Target, the BppU N-terminal domain-containing protein from Halobacillus: MQTILRFRQGDTRDAIKAVLKKDGNPVNLTGKTVLFYMSNGVEGYAEVIDAAAGVVMYPVEESMTTEEGVFYAEFKVVHEDGRKSTYPNNGFIPIRVIKGVK

Starting nanobody, numbered sequentially along the chain: QVQLVESGGGLVQAGGSLRLSCAASGSTSGIDYMGWYRQAPGKQRELVAVIFRDGKTKYADSVEGRSTISSDNAKNTVYLQLSSLKPEDTAVYYCNALATEDDDDPDAYDYWGQGTQVTVSS

All structures and binding effects described here were computed rather than measured.

The first mutant, V50Q/A108I, gave a large loss in predicted affinity relative to the starting design, which remained the template (the best design so far). Binder Val50 in CDR2 had packed on target Phe92, and Ala108 in CDR3 on target Ile4. The mutant had no reliable pose. A polar amide against an aromatic ring or added bulk at 108 could each have been responsible.

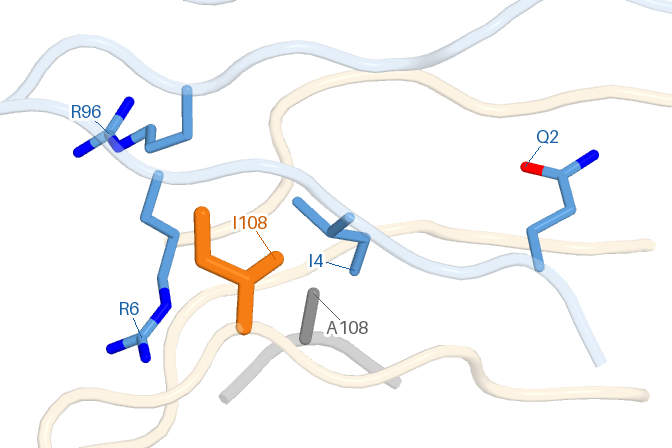
A108I, with the old side chain in gray, the new one in orange, and target Gln2, Ile4, Arg6 and Arg96 in blue. Here and below, any dashes link polar atoms that lie close in one sampled model; the text goes by what most predictions agree on, which may be fewer bonds.

A108D was predicted to benefit binding and became the template. Like alanine, Asp108 lay against target Ile4, but it also packed on target Arg96 and formed salt bridges with both that residue and Arg6. Binder Tyr33 gained a contact with target Val70. The carboxylate probably helped by answering positive charges that a methyl group could not.

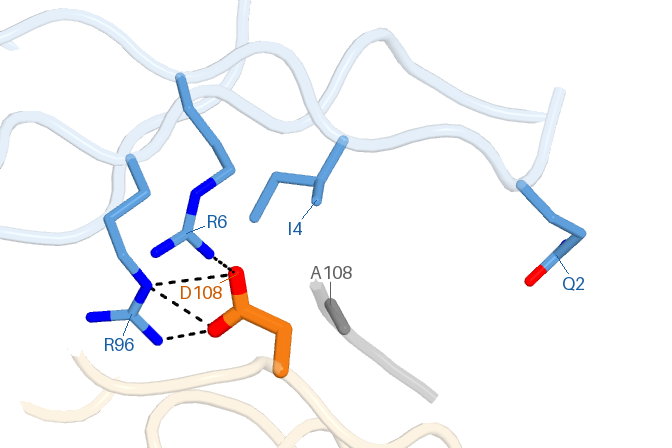
A108D with target Gln2, Ile4, Arg6 and Arg96.

Against the template, K56Q likely tied on predicted binding and was not kept. Lys56 in CDR2 had rested on target Ser39, which glutamine only grazed, while binder Tyr33 and Asp110 gained hydrogen bonds to target Gln2. The positive charge at 56 appeared dispensable when another long polar side chain took its place.

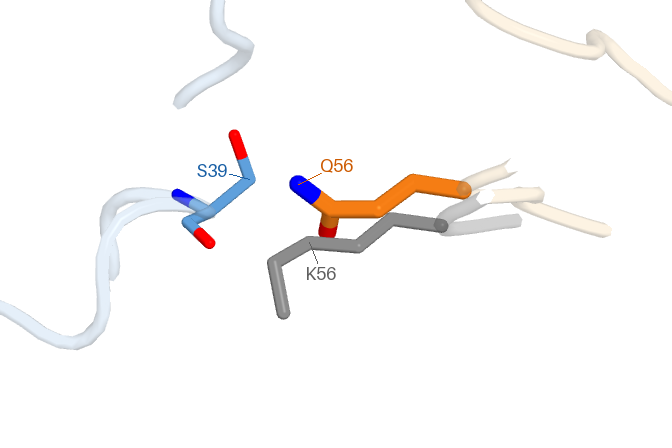
K56Q with target Ser39.

Y33H/T57I made for a much worse predicted binder. Tyr33 in CDR1 had covered target Val70 and Phe92, whereas Thr57 in CDR2 had only brushed target Tyr72. No dependable pose emerged. The smaller, more polar histidine may have suited that hydrophobic patch poorly, but its effect could not be separated from that of the isoleucine.

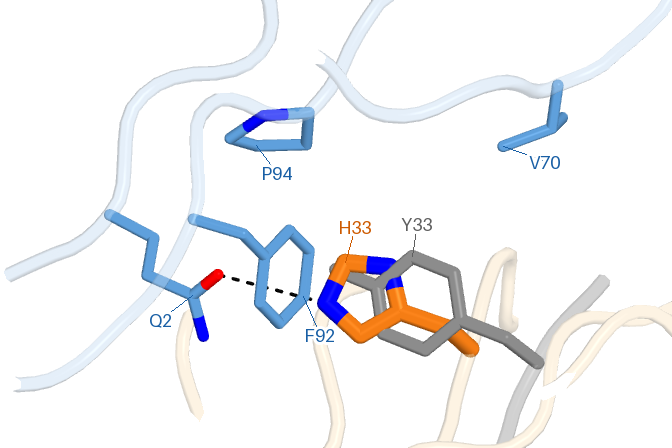
Y33H with target Gln2, Val70, Phe92 and Pro94.

Y33E brought a large loss in predicted affinity. The tyrosine ring that had lain on target Val70 and Phe92 was gone, and the complex could not be modelled with confidence. A carboxylate is costly to bury against nonpolar side chains, which plausibly explained the result.

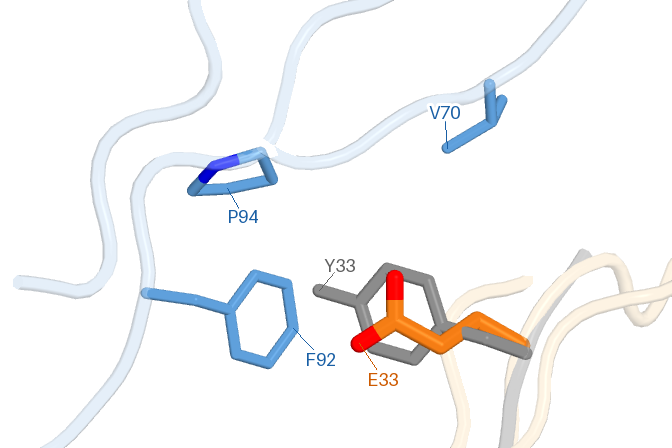
Y33E laid onto the template's pose, with target Val70, Phe92 and Pro94.

For predicted binding, T100Q/D110N was beneficial, and both CDR3 substitutions joined A108D in the template. Thr100 had made only marginal contact with target Arg96, but the longer Gln100 packed against it and hydrogen-bonded to it. Position 110 grazed target Gln2 both before and after losing its charge. The new contacts pointed to glutamine, although neither substitution was tested alone.

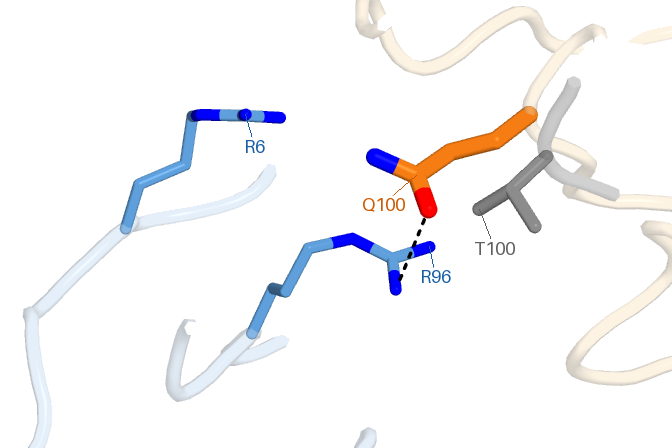
T100Q with target Arg6 and Arg96.

N96L/P106G came out about level with the template on predicted binding and was set aside. Binder position 96 in CDR3 had no lasting target contact as either residue. Pro106, in the same loop, had skimmed target Arg6, and Gly106 made a backbone hydrogen bond to it. Binder Leu98 also gained packing on target Ile4, and Asp105 a salt bridge with target Arg8. The cost of ordering a more flexible loop may have offset these additions.

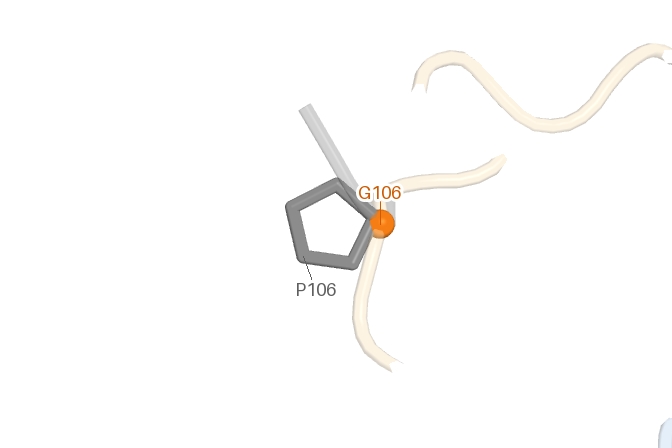
P106G, with no target residue close enough to be drawn.

Y33F/K56Q produced a worse predicted binder. Phe33 kept the tyrosine's contacts with target Val70, Phe92 and Pro94, while Gln56 again loosened the contact with target Ser39. Binder Phe52 came off target Phe71. Since K56Q alone had been neutral in an earlier template, the missing hydroxyl at 33 was the likelier cause.

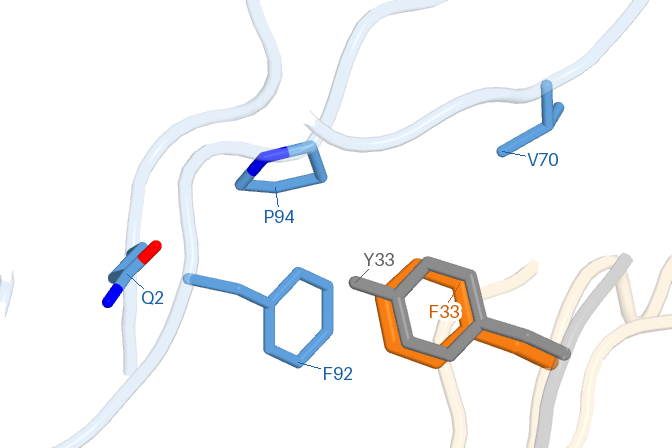
Y33F with target Gln2, Val70, Phe92 and Pro94.

Y33F/F52L lowered predicted affinity. Phe33 stayed on target Phe92 and Pro94 but traded Val70 for Ile4. In CDR2, Leu52 retained the phenylalanine's contacts with target Val70, Phe71 and Tyr72 but missed Phe92. CDR3 shifted too: Leu98 met target Ile4 and Pro94, and Gln100 hydrogen-bonded to target Arg6. However, Gln100 and Asp108 stopped packing on target Arg96, and the salt bridge from Asp108 to it broke. The new contacts apparently did not repay those losses.

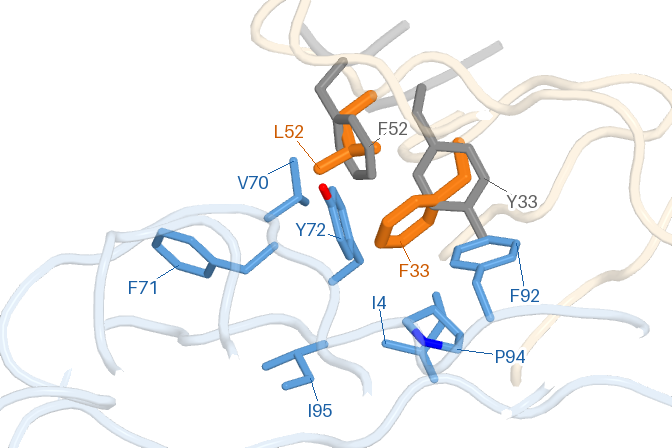
Y33F/F52L with target Ile4, Val70, Phe71, Tyr72, Phe92 and Pro94.

Y33F alone was very harmful to predicted binding. The ring still sat on target Val70, Phe92 and Pro94, but binder Phe52 lost target Phe71, and Asp108 no longer packed on target Arg96. The hydroxyl may have helped to seat the surrounding loops. The contacts did not explain why this mutant fared worse than the preceding pairs containing it.

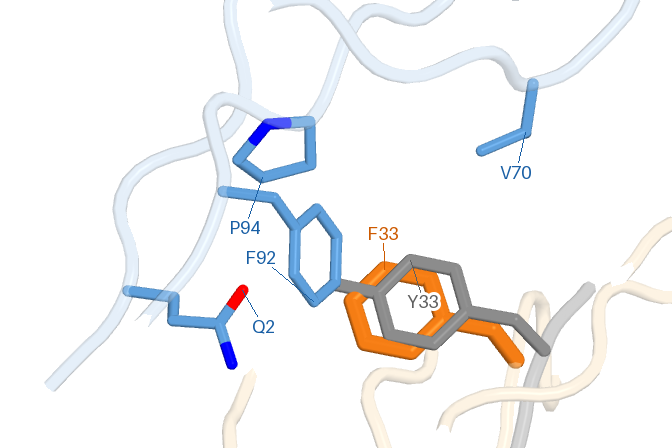
Y33F with target Gln2, Val70, Phe92 and Pro94.

Against the template, F52L likely lost by a wide margin on predicted binding. Phenylalanine had spanned target Val70, Phe71, Tyr72 and Phe92, whereas leucine reached only Phe71 and Tyr72. Binder Thr57 gained a backbone hydrogen bond to target Tyr72, but framework Gln44 lost its hydrogen bond to target Asn90. A broad, flat ring seemed necessary to cover this largely aromatic patch.

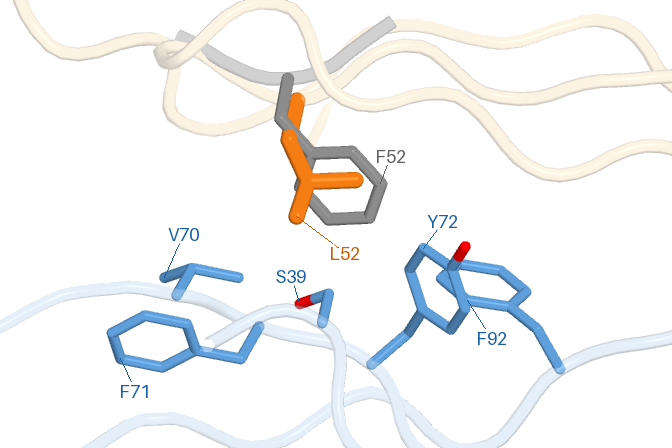
F52L with target Ser39, Val70, Phe71, Tyr72 and Phe92.

Q100E made for a weaker predicted binder. Glutamate still packed on target Arg96 and replaced glutamine's hydrogen bond with a salt bridge. Binder Asp32 and Asp108 already paired with that arginine, so another carboxylate may have added more repulsion and desolvation cost than attraction.

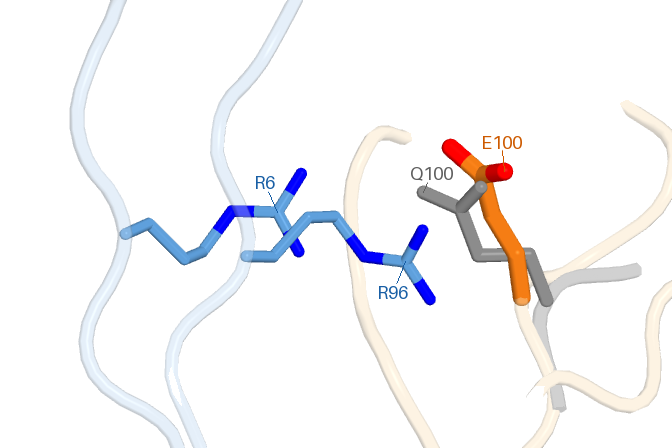
Q100E with target Arg6 and Arg96.

K56L led to a large drop in predicted affinity. Lysine had lain against target Ser39, and with leucine no credible pose was found. Given the earlier tolerance of glutamine, this position probably favored a flexible, polar side chain over a branched hydrophobic one, though so small a contact hardly explained the size of the effect.

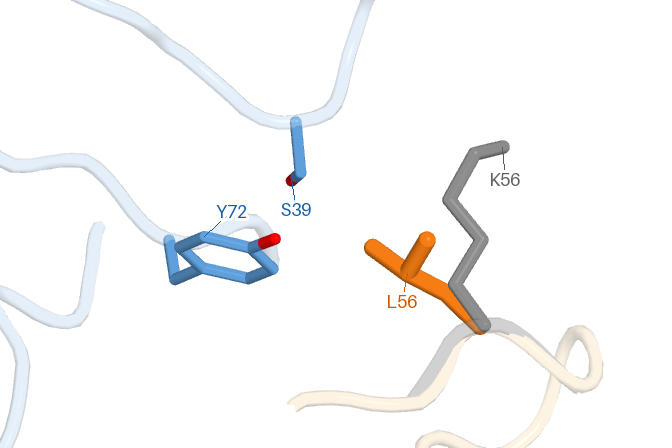
K56L laid onto the template's pose, with target Ser39 and Tyr72.

For predicted binding, K58H was strongly detrimental. Lys58 in CDR2 had packed on target Tyr72 and Phe92 and formed a salt bridge with target Glu74. Histidine stayed on Tyr72 and hydrogen-bonded to it and to Glu74, but gave up Phe92 and the salt bridge. Binder Lys56 also left target Ser39. A shorter, mostly neutral ring apparently could not replace lysine's combination of aliphatic stem and charged tip.

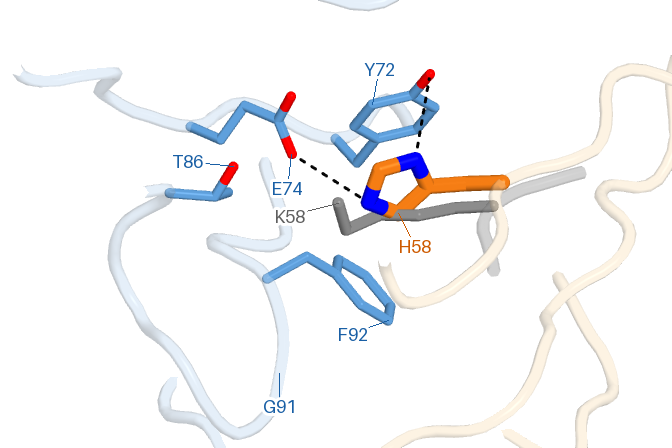
K58H with target Tyr72, Glu74, Thr86, Gly91 and Phe92.

F52L/K56Q fell far behind the template on predicted binding. Leu52 held only target Phe71, having lost Val70, Tyr72 and Phe92, while Gln56 packed on target Ser39 as lysine had. The result resembled F52L alone, suggesting that removal of the aromatic ring dominated.

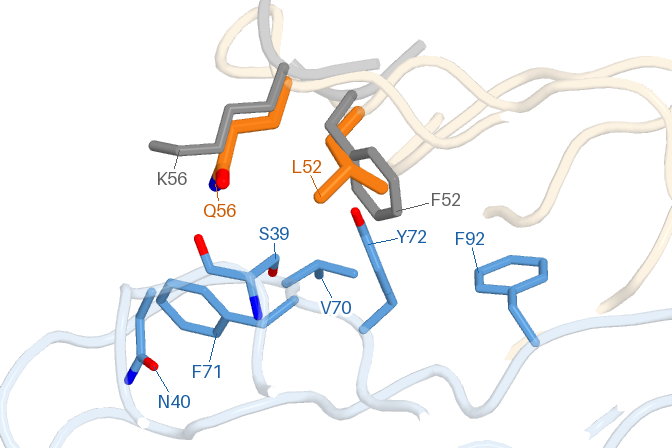
F52L/K56Q with target Ser39, Val70, Phe71, Tyr72 and Phe92.

Y33F/M34V yielded a far worse predicted binder. Phe33 kept target Phe92 and Pro94 but lost Val70, and neither methionine nor valine at CDR1 position 34 touched the target consistently. Binder Asn110 settled against target Gln2. As with Y33F alone, binder Phe52 left target Phe71 and Asp108 stopped packing on target Arg96, so valine offered no evident rescue.

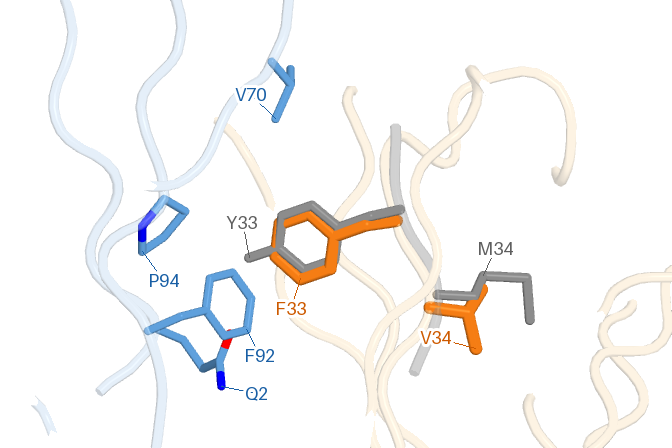
Y33F/M34V with target Gln2, Val70, Phe92 and Pro94.

Q100D caused a large loss in predicted affinity. Aspartate packed on target Arg96 but formed neither glutamine's hydrogen bond nor a salt bridge. Binder Phe52 and Lys56 also lost target Phe71 and Ser39, respectively. Aspartate probably carried the same charge penalty as glutamate without the reach to compensate in part.

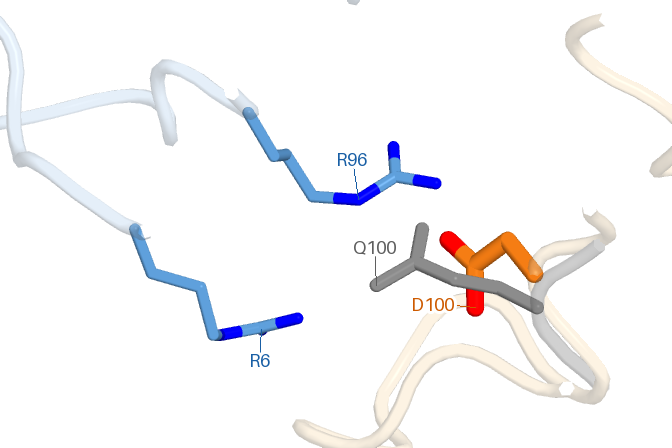
Q100D with target Arg6 and Arg96.

The best design was A108D/T100Q/D110N, predicted to bind far better than the starting nanobody, with moderate confidence in its modelled interface.

Final sequence: QVQLVESGGGLVQAGGSLRLSCAASGSTSGIDYMGWYRQAPGKQRELVAVIFRDGKTKYADSVEGRSTISSDNAKNTVYLQLSSLKPEDTAVYYCNALAQEDDDDPDDYNYWGQGTQVTVSS

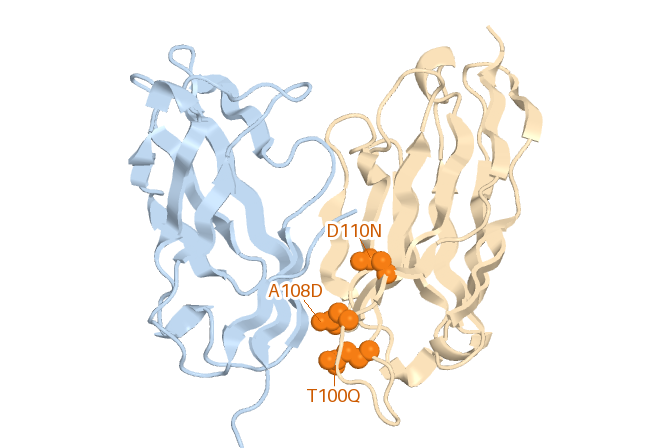
The final complex, with the target in pale blue, the binder in pale orange and the A108D, T100Q and D110N side chains as orange spheres.

Overall, the predictions favored aromatic cover for the target's Val70, Phe71, Tyr72, Phe92 and Pro94, supplied by tyrosine at binder position 33 and phenylalanine at 52. Binder Val50 and Leu47 added packing on target Phe92, and Gln44 and the Leu47 backbone hydrogen-bonded to target Asn90, though none of these was varied alone. Beside that patch, the models preferred lysine at 58 to pair with target Glu74 and a long polar residue at 56 near target Ser39. At the target's arginines, they favored aspartate at 108 bridging Arg6 and Arg96, with binder Asp32 and a neutral Gln100 also engaging Arg96. They disfavored any tested replacement of Tyr33, even phenylalanine, as well as leucine at 52 or 56, histidine at 58 and a further acidic side chain at 100.